Side-chain changes in a minibinder against a Clostridium DUF3990 protein

The target, a DUF3990 domain-containing protein from Clostridium, possibly one domain of it: MIVYHGSNIDIKEPKIIQSNRALDFGFGFYTTTFKEQAEKWAIRKCTNFKGEIEGKPTVSIYELDLELAKKDYEVHEYEGVTNEWLEFILMNRKDINSKSPYDITIGEVADDQVFATVNLLSRGWIDINAATQRLKFKSPNNQVCINNEEVIKKCLKYIGMEVVK

The starting binder, 83 residues long: QLSLEERFFESLDNLEEAFEFADEAYEKYGLSEHLKNLIKRLAYYLEFGIGMSSYDDEDYSEEEIEEMIEYIREQLREAAKNQ

The site included a target loop from N20 to D24, another bearing F49, and helical residues such as W41, R44, K45, D112 and F115. The binder's second and third helices met target D112 and F115, its third and fourth flanked target F49, and the loop after its third helix reached target N20, R21 and W41.

All structures and binding outcomes here came from computed predictions, not measurements. Each trial changed the template, meaning the best design so far, which at first was the starting binder.

Trial 1 made the changes S54->L and D56->E in the binder's loop, and predicted binding was greatly reduced. S54 had touched target Y30 and hydrogen-bonded through its backbone to target R21, while D56 had formed a salt bridge with target R44. The variant could not be placed reliably, so its contacts were unknown. Both side chains grew and may have crowded the loop, but neither could be blamed alone. The template stayed.

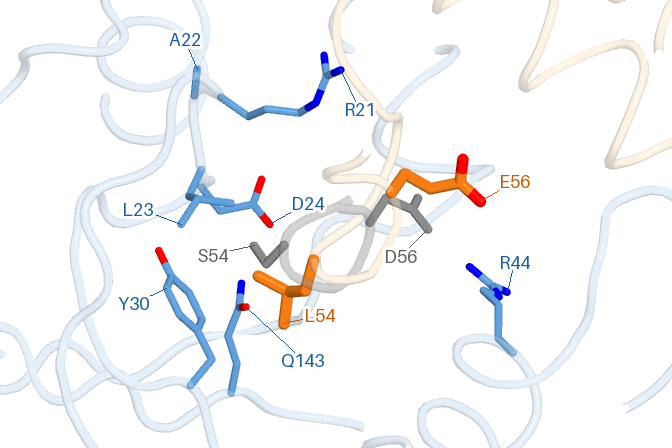
S54->L and D56->E near target R21, Y30 and R44, with old side chains gray, new ones orange and target residues blue. Here and below, any dashes link polar atoms that lie close in one sampled model; the text follows the consensus of the predictions, so the two can differ.

Trial 2 combined K40->R in the third helix with G49->A in the loop, which made the binder a far worse partner in the prediction. K40 had formed a salt bridge with target D112, and the backbone of G49 had hydrogen-bonded to target N20. No trustworthy pose emerged. Arginine keeps the charge but has a broader tip, and alanine restricts backbone shapes that glycine allows, so either might have disturbed the fit. Both were dropped.

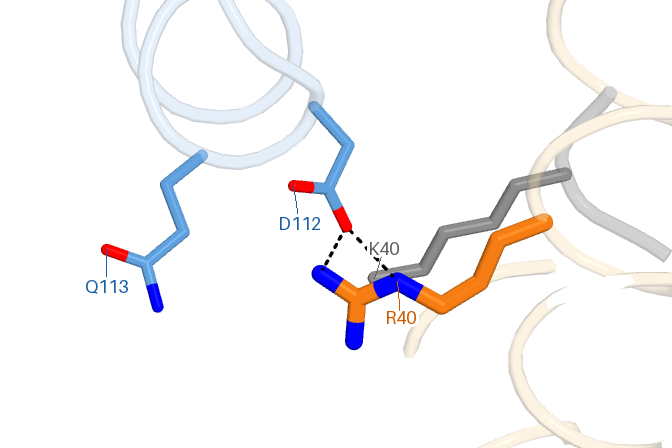
K40->R beside target D112 and Q113.

Trial 3 tried D57->E in the loop, and the modelled interaction was essentially unaffected. Aspartate had formed salt bridges with target R21 and K45, whereas the longer glutamate simply rested against R21. Binder G51 also lost its backbone hydrogen bond to target A22. Those salt bridges apparently contributed little on balance, as is common where water competes for charges. The template was unchanged.

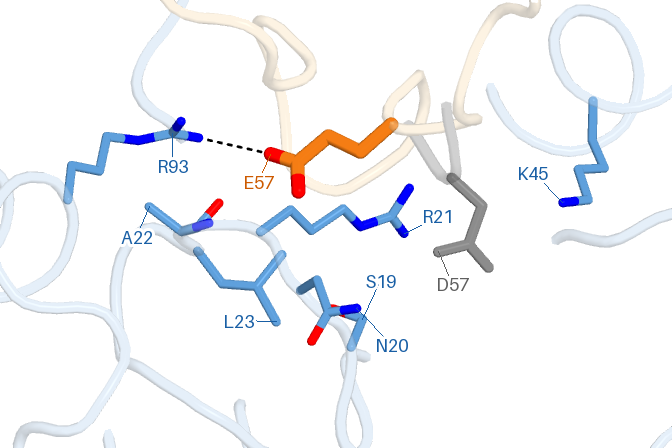
D57->E near target R21 and K45.

For trial 4, F19->M in the second helix with D56->S in the loop, the predicted call was far worse. The ring of F19 had lain against target D112 and F115, and D56 had paired with target R44. The variant's position on the target was uncertain. It gave up both a rigid aromatic surface and a negative charge, and either loss could have mattered. Neither change was kept.

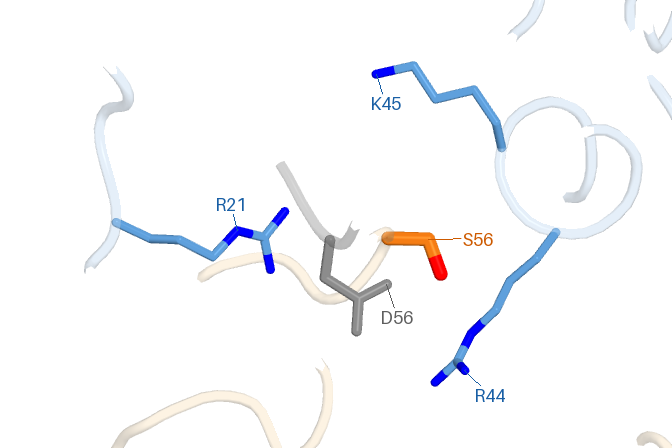
D56->S near target R21, R44 and K45.

In trial 5, the Y55->H variant's predicted affinity rose above the template's. Tyrosine at this loop position had touched target W41. Histidine kept that contact, also met target Y30 and Q143, and hydrogen-bonded to Q143, while neighboring binder S54 gained contact with target L23. The smaller ring probably fitted better among the aromatic side chains, with a nitrogen placed to meet the glutamine's amide. This variant became the template.

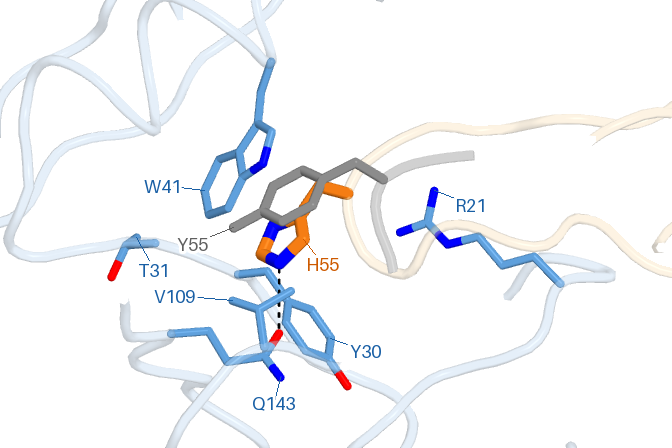
Y55->H among target Y30, W41 and Q143.

With E16->L in the second helix and Y44->W in the third, trial 6 reduced predicted binding. E16 had only grazed target N119, L120 and W125, and leucine settled against target A116 and L120. Y44 had touched target A22 and F115, but tryptophan kept only F115. Binder F19 gained target A116, while binder I50 lost target N20 and binder G51 lost its backbone bond to target A22. The larger ring may have displaced the loop, though the two changes were not separated. Both were discarded.

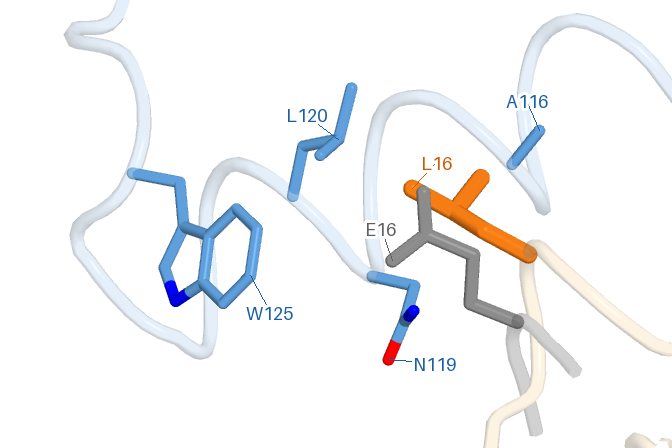
E16->L beside target A116, N119, L120 and W125.

Trial 7 placed E67->T and Y71->K in the fourth helix, and the binder was predicted to bind far worse. Both original residues had leaned against target F49, and Y71 had also touched target K50 and hydrogen-bonded to its backbone. The modelling gave no dependable complex. Replacing an aromatic ring with a positive charge beside K50 was a plausible cause, but the shorter, branched threonine could also have contributed. The template stood.

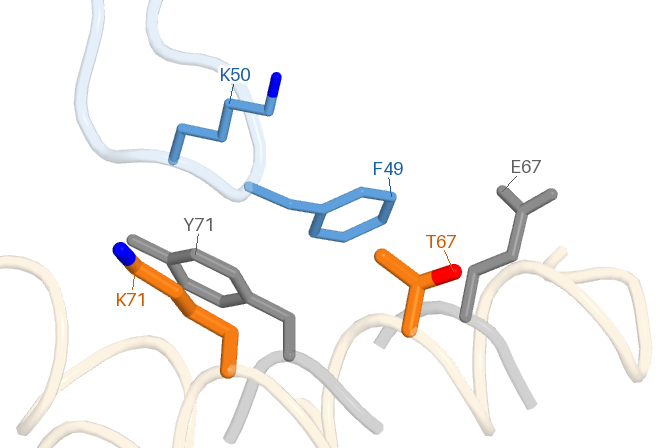
E67->T and Y71->K beside target F49 and K50.

Trial 8 introduced I50->Q in the loop, and the predicted interaction benefited. Isoleucine had touched target N20, R21, A22 and I96. Glutamine retained R21 and A22 and hydrogen-bonded to the backbone of A22, which a hydrocarbon side chain cannot do. Binder G51 lost its own bond to A22, and binder F19 lost contact with target F115. The backbone bond to target R21 passed from binder S54 to S53, and S54 gained a hydrogen bond to target D24. A polar side chain seemed to suit this stretch of target backbone, and Q50 joined H55 in the template.

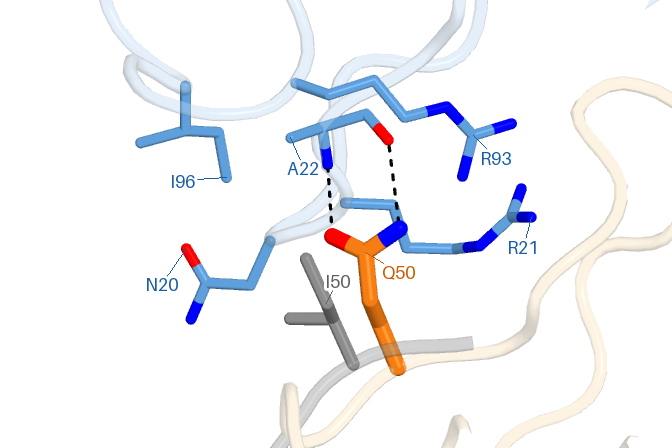
I50->Q near target N20, R21, A22 and I96.

For trial 9, M68->Q in the fourth helix, the computed call was no real difference. Glutamine lay against target F49 as methionine had, suggesting that a flexible chain of similar length sufficed, even with a polar tip. Elsewhere, binder D57 gained a salt bridge to target R21 and binder E58 made less contact with target R44. The template kept methionine.

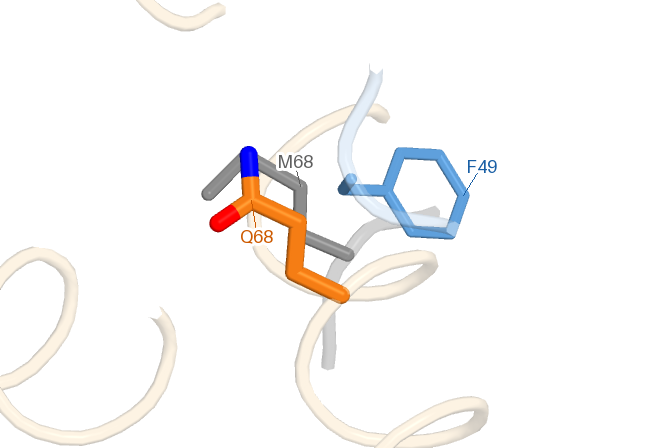
M68->Q beside target F49.

In trial 10, the E58->D variant's predicted affinity stayed about level with the template's. Glutamate in this loop position had both rested against target R44 and formed a salt bridge with it. The shorter aspartate kept just the salt bridge, so the extra reach appeared unnecessary. The change was not adopted.

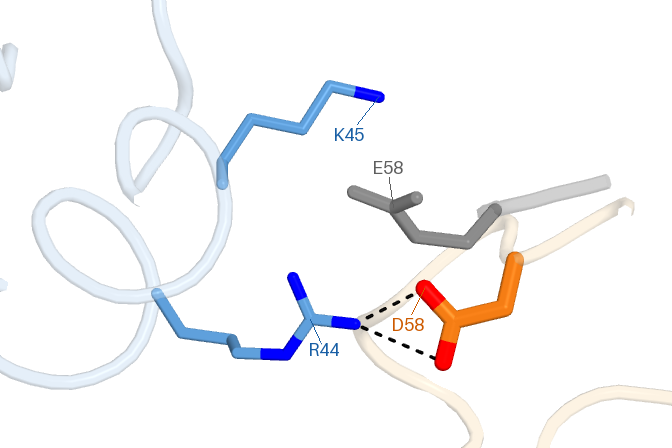
E58->D near target R44 and K45.

With D57->Q in trial 11, binding was predicted to be roughly maintained. The neutral glutamine gave up a salt bridge with target K45 and lay against target R21 and L23. Binder D59 picked up a salt bridge with R21, while binder S53 and D56 lost backbone bonds to it and binder E58 loosened against target R44. As with glutamate earlier, the loop seemed able to trade contacts at little cost. D57 remained.

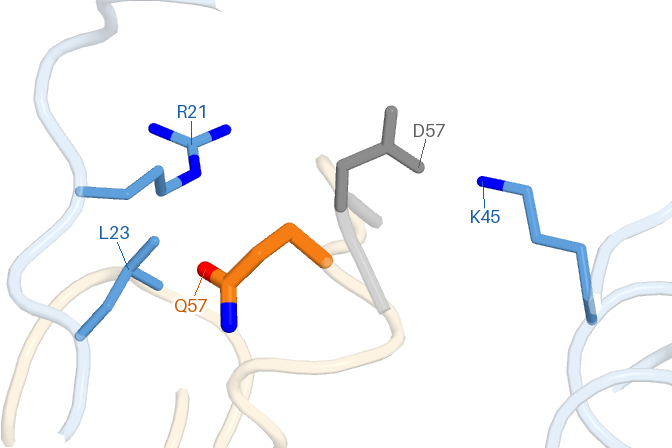
D57->Q near target R21, L23 and K45.

Trial 12 made L38->V in the third helix, and the binder was expected to bind much as before. Valine still reached target F49, so a smaller hydrophobic group appeared adequate. Binder H34 gained a hydrogen bond to the backbone of target N48 but lost contact with target K50, and binder Y71 lost its bond to the K50 backbone. The template kept leucine.

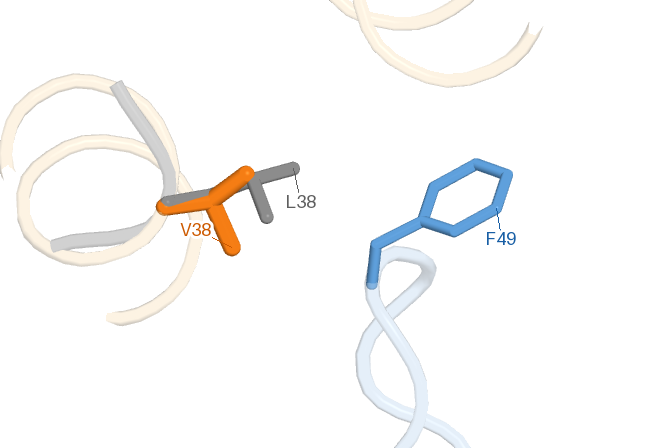
L38->V beside target F49.

Trial 13 tried E58->V, which left the modelled interaction largely unaffected. Valine could not form glutamate's salt bridge with target R44 and scarcely reached that residue, and binder S54 made less contact with target D24. Together with the aspartate result, this suggested that neither length nor charge mattered much at binder position 58. Valine was not carried forward.

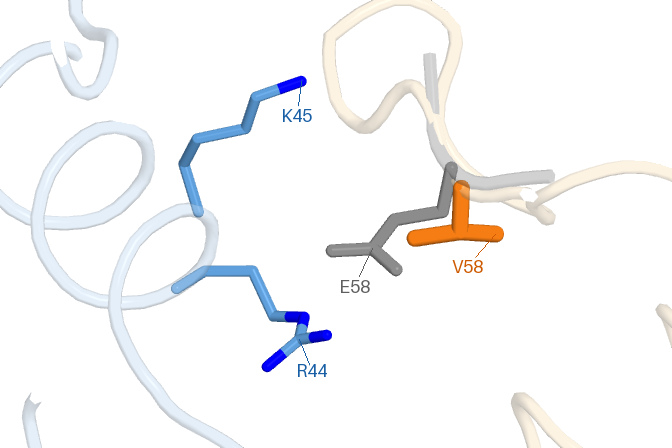
E58->V near target R44 and K45.

For trial 14, E67->D in the fourth helix, the predicted call was about the same. Aspartate touched target F49 as glutamate had. Shortening was therefore tolerated here, which hinted that Y71->K had been the more damaging change in trial 7, although aspartate kept a charge that threonine lacked. The template did not change.

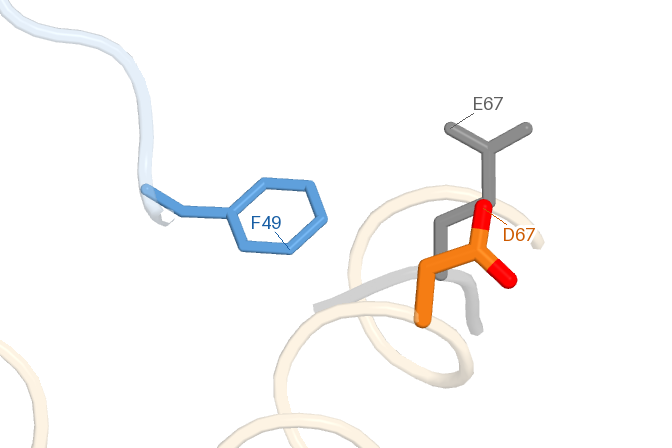
E67->D beside target F49.

In trial 15, S53->T in the loop came with M68->Q, and the variant's predicted affinity rose above the template's. Serine had hydrogen-bonded through its backbone to target R21. Threonine instead sat against target D111, and the backbone bond to R21 returned to binder S54. Q68 kept the contact with target F49, and binder E58 made less contact with target R44. Since M68->Q alone had made little difference on this same template, the gain probably came from threonine, whose added methyl group may have filled space and steadied the loop. Both changes entered the template.

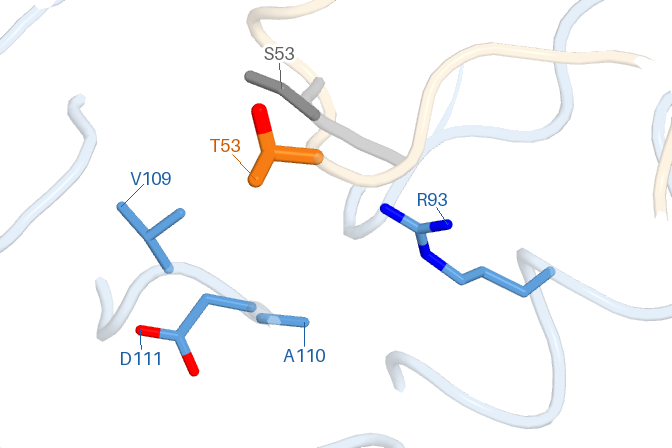
S53->T near target R93, V109, A110 and D111.

With S54->N and D59->V in the loop, trial 16 reduced predicted binding. Asparagine kept serine's contacts with target L23, D24 and Y30 and its bonds to target R21 and the D24 backbone. However, it exchanged a hydrogen bond to the D24 side chain for one to target Q143, while binder H55 lost its own bond to Q143 and its contact with Y30. Neither residue at binder position 59 held a steady target contact. Asparagine may have competed with histidine, and crowding would also fit the leucine result in trial 1, but position 54 was never changed alone. Both changes were set aside.

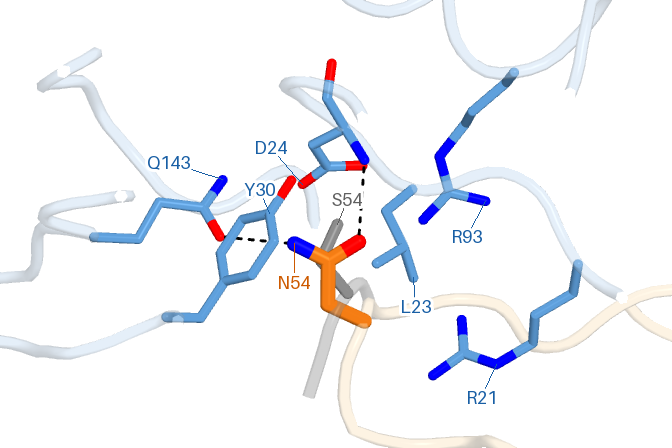
S54->N among target R21, L23, D24, Y30 and Q143.

The best design was the trial 15 variant, carrying I50->Q, S53->T, Y55->H and M68->Q. It had a confidently modelled interface and was predicted to bind far better than the starting binder.

Its sequence: QLSLEERFFESLDNLEEAFEFADEAYEKYGLSEHLKNLIKRLAYYLEFGQGMTSHDDEDYSEEEIEEQIEYIREQLREAAKNQ

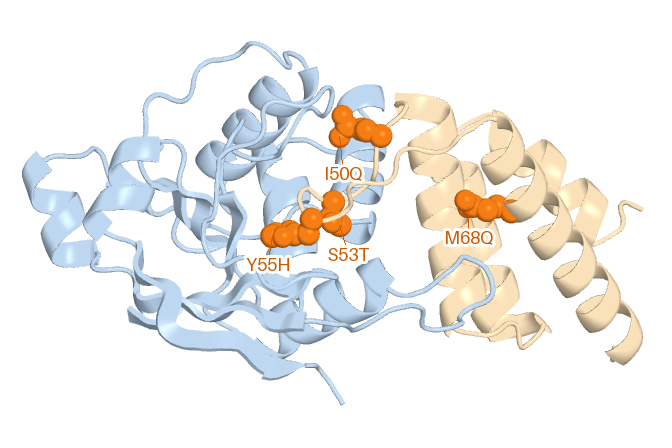
The final complex, with the target pale blue, the binder pale orange and side chains that differ from the start as orange spheres.

The predictions favored a binder loop with closely fitted polar side chains: glutamine at 50 to bond with the backbone of target A22, threonine at 53 against target D111, and histidine at 55 to meet target Y30, W41 and Q143. A small serine at 54, bonded to target D24, appeared to suit that arrangement. Binder positions 57 and 58 tolerated losing their salt bridges, and target F49 accepted leucine or valine at 38, glutamate or aspartate at 67, and methionine or glutamine at 68.

The predictions also favored keeping the binder's aromatic F19 near target D112, Y44 against target F115 and Y71 against target F49, along with K40 paired to target D112, and G49 and D56 in the loop. That evidence was less direct, because each was altered only alongside another change. With the same caution, the changes to avoid were added bulk at binder positions 44, 49 and 54, and the loss of the rings at 19 and 71.